# Refining a minibinder against a Microbacterium ferredoxin domain protein

The target is a (2Fe-2S) ferredoxin domain-containing protein from Microbacterium sp.

Target sequence: MTPAAVLSAHAWNSITGKCACGGWEGNRVDHGAHQIEQLKARGWVIEPARISILCPVQDCQWVPSTPPMLHPAIEMANHLVDAHNATRQRA

Starting binder: HNYPPYFFRMPMEDGITIRGIFQAIPSKKDPDLVNIVIILQEEGGKKILVVEVDDVDVESEEDLIAIALSHAAKAAEEFLKELKQ

Folding the sequences together gives this model.
């Protein structure tokens, strides 16, 4: 099952007030934890980062400005596009 | 809300792994909404995709993670399809 298919199978159904899988009930606010459990069961890793995120390109020494003119995540996105030819899209 | 950045690894069905980072940023339009910046890349690959999702209403940290990963998964599947052309 693809990642997108897992998330669709466990989507919140606002009509029934339950998860689409039929095996989970609860408040809408708690449904995200159910989805995360399903992803982790399939081998996903999701962890909060406790230190600054560095450029993922090998040998790149770029760091966000101090003090930042923009949010550091925005500076990183712009850096990746400008320096490493990353593709940018809006969802 | 001030959420930390998140690291993720996403095994795809074809034996490829996508890795990435996302972070929620307060929306300038509405302080109750967030914009999500997602950065993803095939493990061992060179090409990087940046996905931006504007003005999302998140209920909790877990809701943020699920929403961000939903967008990341969809984008990753489309991204990998295009590379195989």
């Amino acid at each position: 099952m693809t990642p997108a298919a897992v998330l669709s199978a466990h989507a919140w159904n606002s009509i029934t007030g339950k998860c689409a899988c039929g095996g989970w009930e609860g408040n809408r606010v708690d449904h995200g934890a159910h989805q995360i459990e399903q992803l982790k069961a399939r081998g996903w890793v999701i962890e909060p980062a406790r230190i600054s995120i560095l450029c993922p390109v090998q040998d790149c020494q770029w760091v966000p400005s101090t003090p930042p003119m923009l949010h550091p995540a925005i500076e990183m996105a712009n850096h990746l596009v400008d320096a490493h030819n990353a593709t940018r899209q809006r969802a | 809300h001030n959420y930390p950045p998140y690291f993720f690894r996403m095994p795809m069905e074809d034996g490829i792994t996508i890795r990435g980072i996302f972070q929620a940023i307060p929306s300038k339009k509405d302080p109750d909404l967030v914009n999500i910046v997602i950065i993803l890349q095939e493990e061992g690959g060179k090409k990087i995709l940046v996905v931006e999702v504007d003005d999302v209403d998140v209920e909790s940290e877990e809701d943020l993670i699920a929403i961000a990963l939903s967008h990341a998964a969809k984008a990753a599947e489309e991204f990998l399809k295009e590379l195989k052309q």

Every structure and every change in binding described here is computed rather than measured.

## Step 1: R9S+M10L+V50I+E52D

Q: Binder R9 lies against target V45, M10 against P3 and W44, and V50 against A77, L80 and R88, while E52 forms salt bridges with R88 and R90. Does R9S+M10L+V50I+E52D compromise binding?

A: No, predicted binding is intact, and the starting binder remains the working design. I50 adds target A86, but L10 loses P3 and the shorter D52 loses R90. Backbone hydrogen bonds at 9, 50 and 52 survive, which may cushion these swaps.

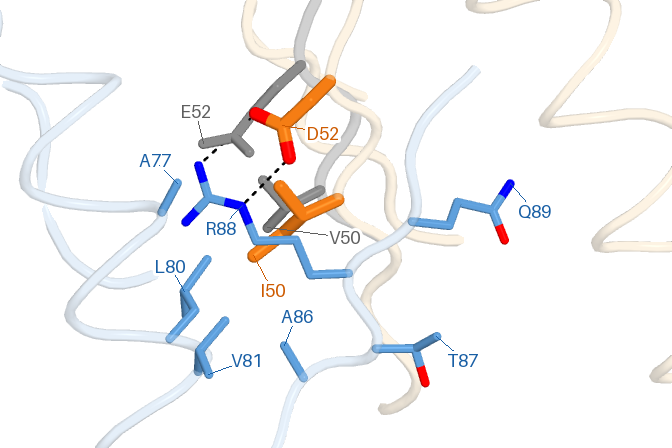
V50I and E52D near target A77, L80, A86 and R88, with old side chains gray, new ones orange and target residues blue. Only one of the repeated predictions is pictured each time, with dashes for its possible hydrogen bonds; only those that persist from model to model count as bonds in the text.

## Step 2: Y6E+I25V+V50I+S70K

Q: Binder Y6 rests on target P48, I25 on H71, A73 and I74, and V50 on A77, L80 and R88; S70 grazes L7. Would Y6E+I25V+V50I+S70K improve the working design?

A: No, it is a predicted setback. K70 reaches target L7, but E6 only brushes P48, V25 loses I74 and I50 loses L80. Since V50I was tolerated in step 1, the smaller or more polar residues at 25 and 6 are likelier causes.

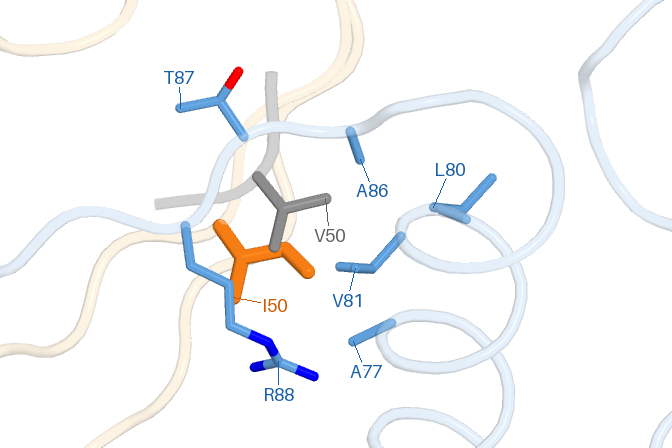
V50I beside target A77, L80 and R88.

## Step 3: M10V+E52D

Q: Binder M10 touches target P3 and W44, and E52 pairs with R88 and R90. Does M10V+E52D strengthen the binder's hold?

A: No, modelled binding stays roughly level, and the swaps are dropped. V10 keeps both partners, while D52 retains the salt bridge to target R88 and still touches R90. A smaller hydrophobe and a shorter acid seem adequate.

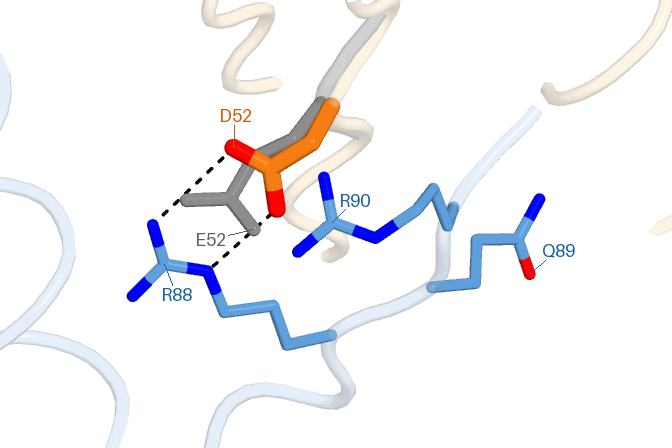
E52D beside target R88, Q89 and R90.

## Step 4: Y6H+R9T+V51Y

Q: On the binder's strands, Y6 touches target P48, R9 touches V45 and V51 touches Q89. Does Y6H+R9T+V51Y weaken binding?

A: It doesn't; predicted binding strengthens, and this becomes the working design. H6 adds target E47, T9 gains a hydrogen bond to the V45 backbone, and Y51 extends to A91. Both strands may fit more closely, though no swap can be credited alone.

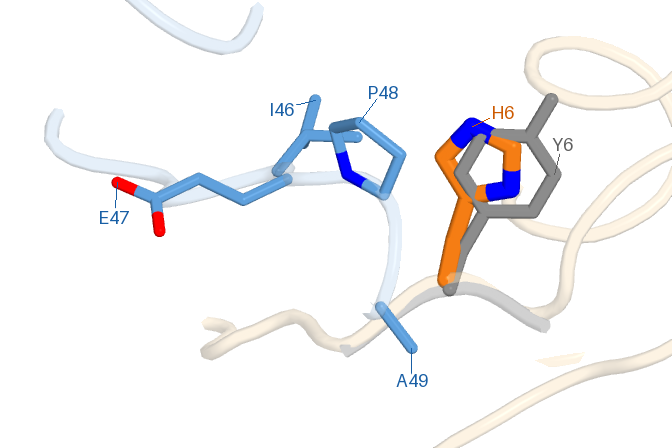
Y6H beside target E47 and P48.

## Step 5: H1Q+I25F

Q: Binder H1 has no stable partner, while I25 on the second strand meets target H71, A73 and I74. Would adopting H1Q+I25F give a better binder?

A: Yes, a predicted improvement, and both swaps are kept. Q1 stays free and F25 touches the same residues, plausibly covering them more fully with its ring. Elsewhere, binder V37 meets target A73, and binder E59 forms a salt bridge with target R28.

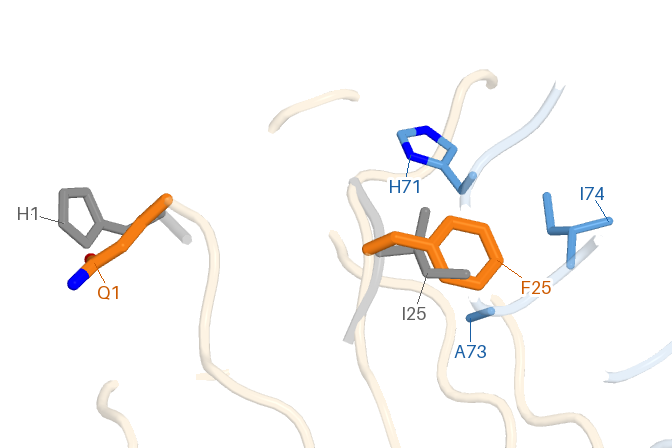
I25F and H1Q, with target H71, A73 and I74.

## Step 6: Y51D+E52R

Q: Binder Y51 lies along target Q89 and A91, and E52 pairs with R88 and R90. Does Y51D+E52R tighten the grip?

A: No, computed binding gets weaker. D51 keeps only target Q89, and R52 loses the salt bridges and backbone hydrogen bonds, merely grazing I74. Binder D54 also loses its bridge to R90. A positive charge facing the target's arginines probably repels them.

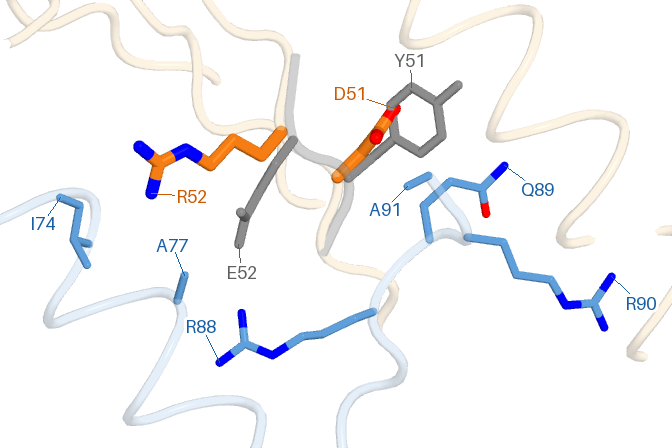
E52R and Y51D near target I74, R88, Q89 and R90.

## Step 7: M12Y+E77A

Q: Binder M12 touches target P3, and E77 in the binder's helix hydrogen-bonds to target T2 and the A4 backbone. Does M12Y+E77A harm binding?

A: No, predicted binding holds about steady, and the working design is unchanged. Y12 keeps target P3, while binder A77 has no lasting contact and E13 loses target T2. Those polar contacts may be worth little, since water can replace exposed hydrogen bonds.

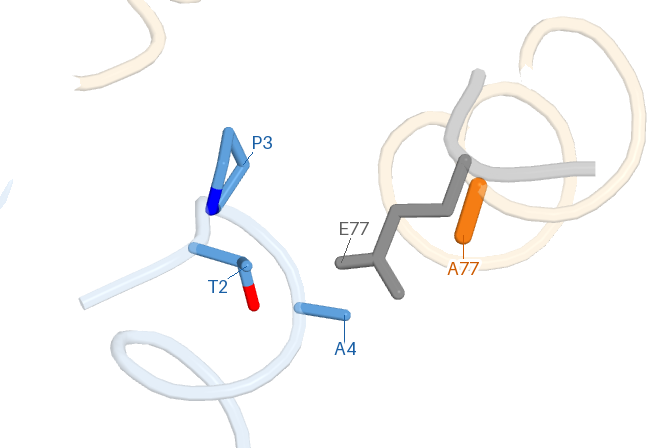
E77A beside target T2, P3 and A4.

## Step 8: E13D+A66E+I67L

Q: Binder loop residue E13 hydrogen-bonds to the backbone of target M1 and T2. In the binder's helix, A66 touches target Q35 and I67 brushes R28. Would E13D+A66E+I67L be an upgrade?

A: No, the model predicts a setback. D13 touches target T2 without those hydrogen bonds, E66 stays on Q35, and L67 has no steady partner. Binder E62 and L69 lose target A33 and L39, respectively, so a charge at 66 may unsettle the helix's packing.

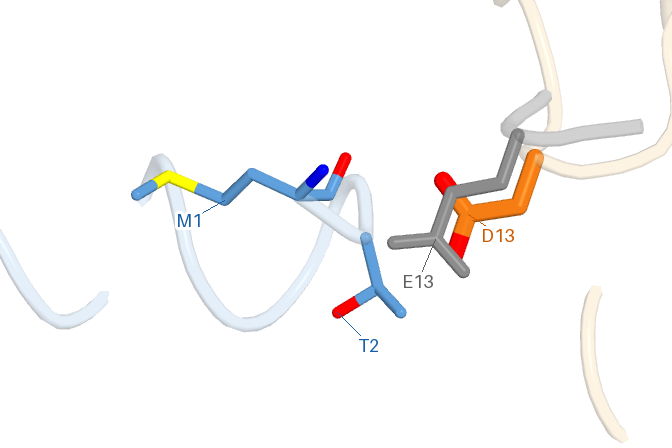
E13D beside target M1 and T2.

## Step 9: L49T+E59D

Q: Binder L49, on the fourth strand, rests on target T87 and Q89, while loop residue E59 pairs with R28. Does L49T+E59D strengthen binding?

A: No, predicted binding weakens. T49 loses target T87, and D59 gives up the salt bridge, only skimming V29. Both side chains are shorter, so lost reach is a plausible cause.

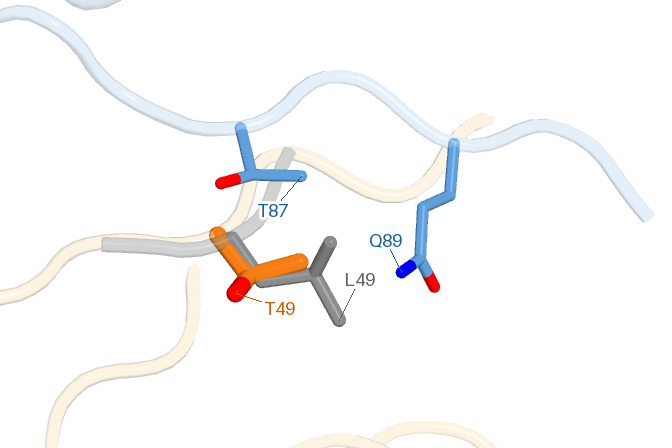
L49T beside target T87 and Q89.

## Step 10: F8Q+E13R+Q41A

Q: Binder F8 sits against target I46, E13 bonds to the M1 and T2 backbone, and Q41 grazes P56. Does F8Q+E13R+Q41A compromise binding?

A: Yes, predicted binding falls sharply. Q8 and A41 have no stable partners, and R13 only brushes target M1. Binder H6 also loses target E47 and P48, and T9 loses a hydrogen bond to V45. Removing the ring at 8 may loosen the first strand, though the charge reversal at 13 could contribute.

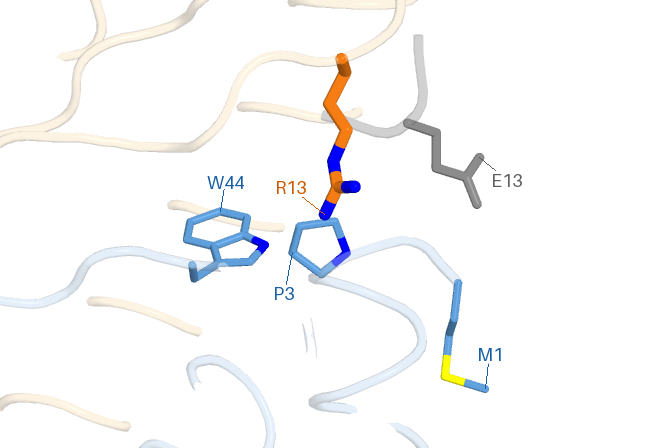
E13R near target M1, P3 and W44, with the old binder laid onto the new pose.

## Step 11: A24P+K47D+A66L+S70E

Q: Binder A24 and K47 have no steady partners, A66 touches target Q35, and S70 grazes L7. Would switching to A24P+K47D+A66L+S70E help?

A: Yes, it is a modelled improvement and becomes the working design. L66 spans target G32, Q35 and I36, E70 meets L7, P24 brushes H71, and D47 stays free. Leucine filling space against the target's helix is a likely contributor. The gain comes despite binder E59 losing its bridge to target R28.

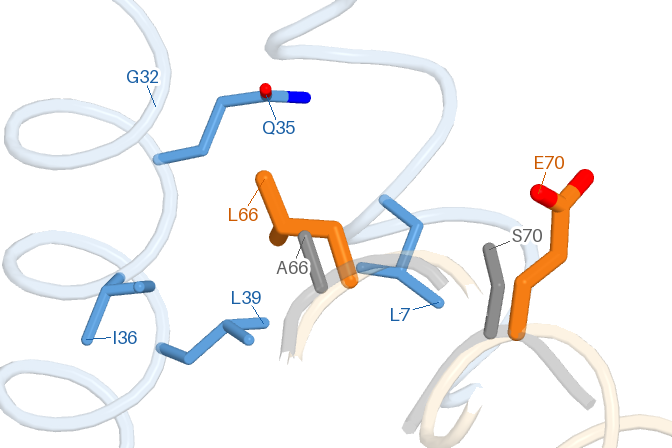
A66L and S70E beside target L7, G32, Q35 and I36.

## Step 12: I16K+F22I

Q: Binder I16 and F22, on the second strand, make no lasting contact with the target. Does I16K+F22I strengthen the hold?

A: Yes, predicted binding strengthens, and both swaps carry forward. Neither new residue engages the target, so direct contacts don't explain the gain. The binder may settle differently: its P5, M10 and I65 regain target A49, P3 and I46, respectively, while Q23 and E70 ease away from I53 and L7.

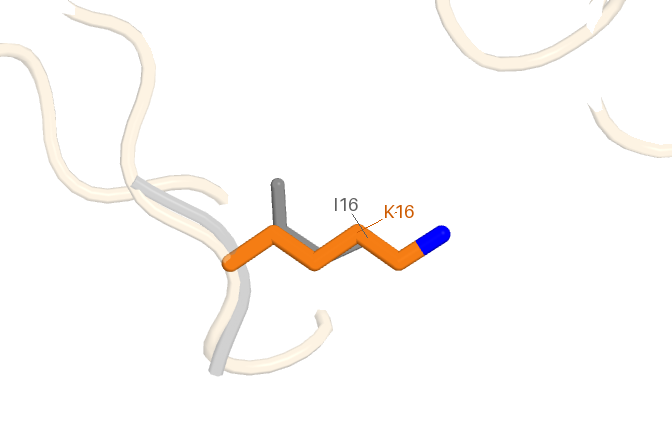
I16K, with no target residue close enough to be drawn.

## Step 13: V50W+A73M

Q: Binder V50 fits against target A77 and L80, and the binder's own A73 touches target P3. Does V50W+A73M undermine binding?

A: Yes, the predicted loss is large. W50 trades target L80 for R88, and M73 adds W44. Binder P5 and F7 both lose target I53, suggesting that the added bulk shifts the fit well beyond the swapped sites.

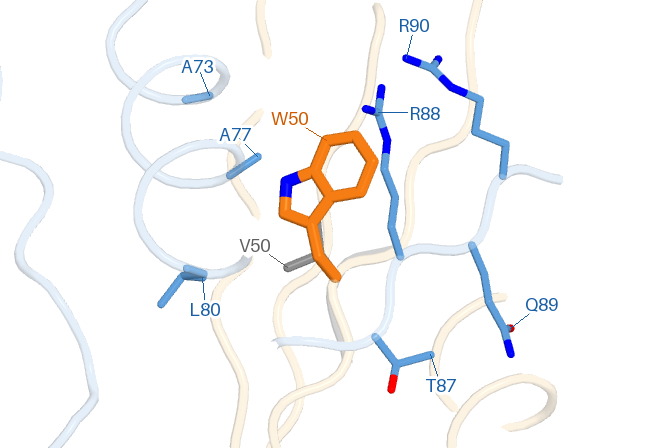
V50W near target A77, L80 and R88.

## Step 14: F25T+E70V

Q: Binder F25 covers target H71, A73 and I74, while E70 now only skims L7. Would F25T+E70V improve on the working design?

A: No, it is a computed setback. T25 keeps only target H71, and binder V37 loses target A73. V70 still just skims L7, so the small, polar residue at 25 is the likelier cause.

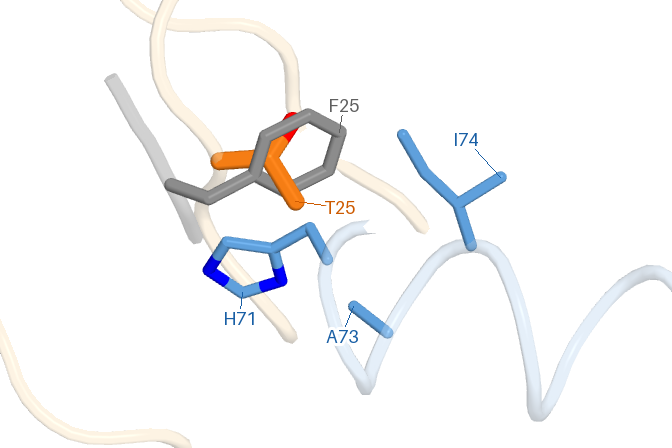
F25T beside target H71, A73 and I74.

## Step 15: P5I+P24N+F25M+I48N

Q: Binder P5 touches target A49 and I53, P24 brushes H71, F25 covers H71, A73 and I74, and I48 rests on L80 and A86. Does P5I+P24N+F25M+I48N firm up binding?

A: No, predicted binding gets weaker. I5 and N24 keep the old contacts, but M25 loses target A73 and N48 retains only its backbone bond to T87. Thinner hydrophobic cover at 25 and 48 is the probable cost.

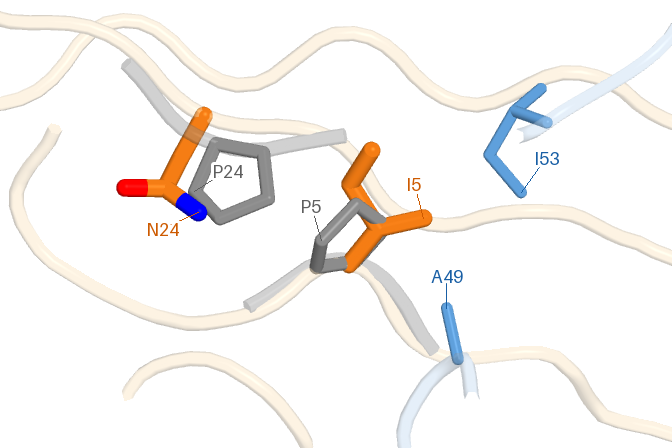
P5I and P24N, with target A49 and I53.

## Step 16: E52D+L66A

Q: Binder E52 pairs with target R88 and R90, and L66 spans G32, Q35 and I36. Does E52D+L66A compromise binding?

A: Yes, modelled binding suffers. D52 keeps both salt bridges, whereas A66 loses target I36 and neighbouring binder I65 loses target I46. E52D was tolerated in steps 1 and 3, which points toward the missing leucine.

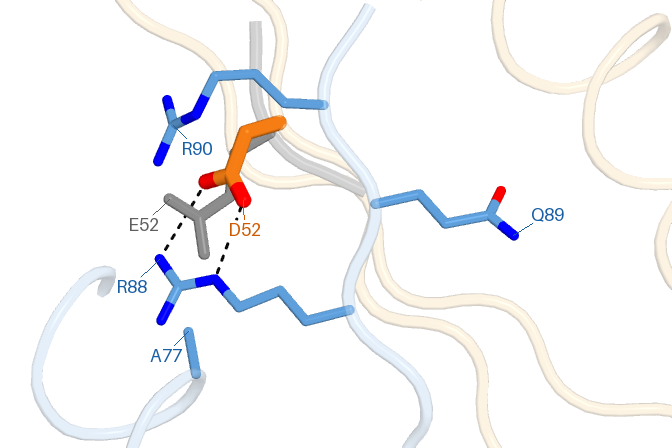
E52D beside target R88, Q89 and R90.

## Step 17: F7R+I48T+A73V

Q: Binder F7 lies on target A49 and I53, I48 on L80 and A86, and binder A73 on target P3. Would F7R+I48T+A73V make a better binder?

A: No, it is a predicted setback. R7 loses target A49, T48 keeps its partners, and V73 adds A4 and L7, while binder L69 loses target I46. Polar side chains at 7 and 48 may suit these hydrophobic surfaces poorly, and valine may crowd the helix.

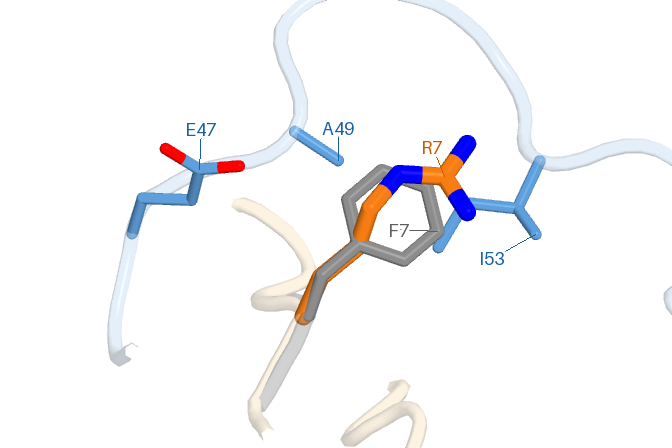
F7R beside target E47, A49 and I53.

## What this target wants from a binder

The best design is the one from step 12, which combines the swaps of steps 4, 5, 11 and 12. Its predicted binding is far better than the start's, and its interface is modelled with confidence.

Final binder: QNYPPHFFTMPMEDGKTIRGIIQPFPSKKDPDLVNIVIILQEEGGKDILVYEVDDVDVESEEDLILIALEHAAKAAEEFLKELKQ

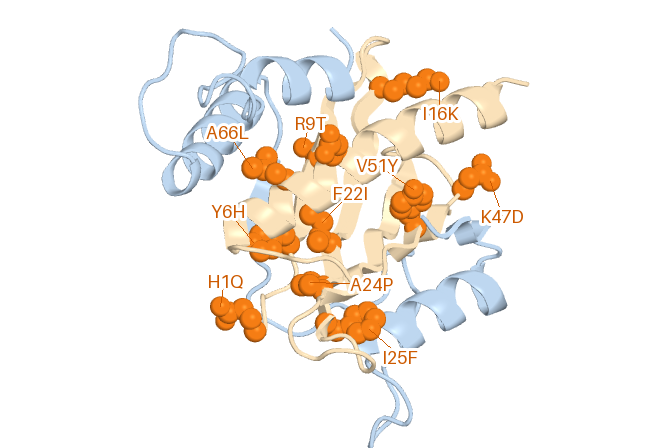
The final complex, with the target pale blue, the binder pale orange and side chains that differ from the start as orange spheres.

The predictions favor a binder that pairs backbone to backbone with two target strands: binder positions 5, 7 and 9 with target A49, E47 and V45, and positions 48, 50 and 52 with T87, Q89 and A91.

Around that frame, they favor hydrophobic side chains of matching size. These include phenylalanine at 7 against target A49 and I53, at 8 against I46, and at 25 over H71, A73 and I74. Isoleucine at 48 and valine at 50 cover target L80, leucine at 49 lies on T87, and leucine at 66 reaches I36. Position 52 favors an acid, either glutamate or aspartate, facing target R88 and R90. H6, T9 and Y51 are favored as a set, while positions 10, 12 and 77 appear more forgiving.

The predictions argue against a positive charge at 52, polar replacements at the hydrophobic sites, smaller residues at 25 or 66, replacing the glutamate at 13, and much added bulk at 50 and 73. Because every step combines several swaps, each single-position preference remains an inference.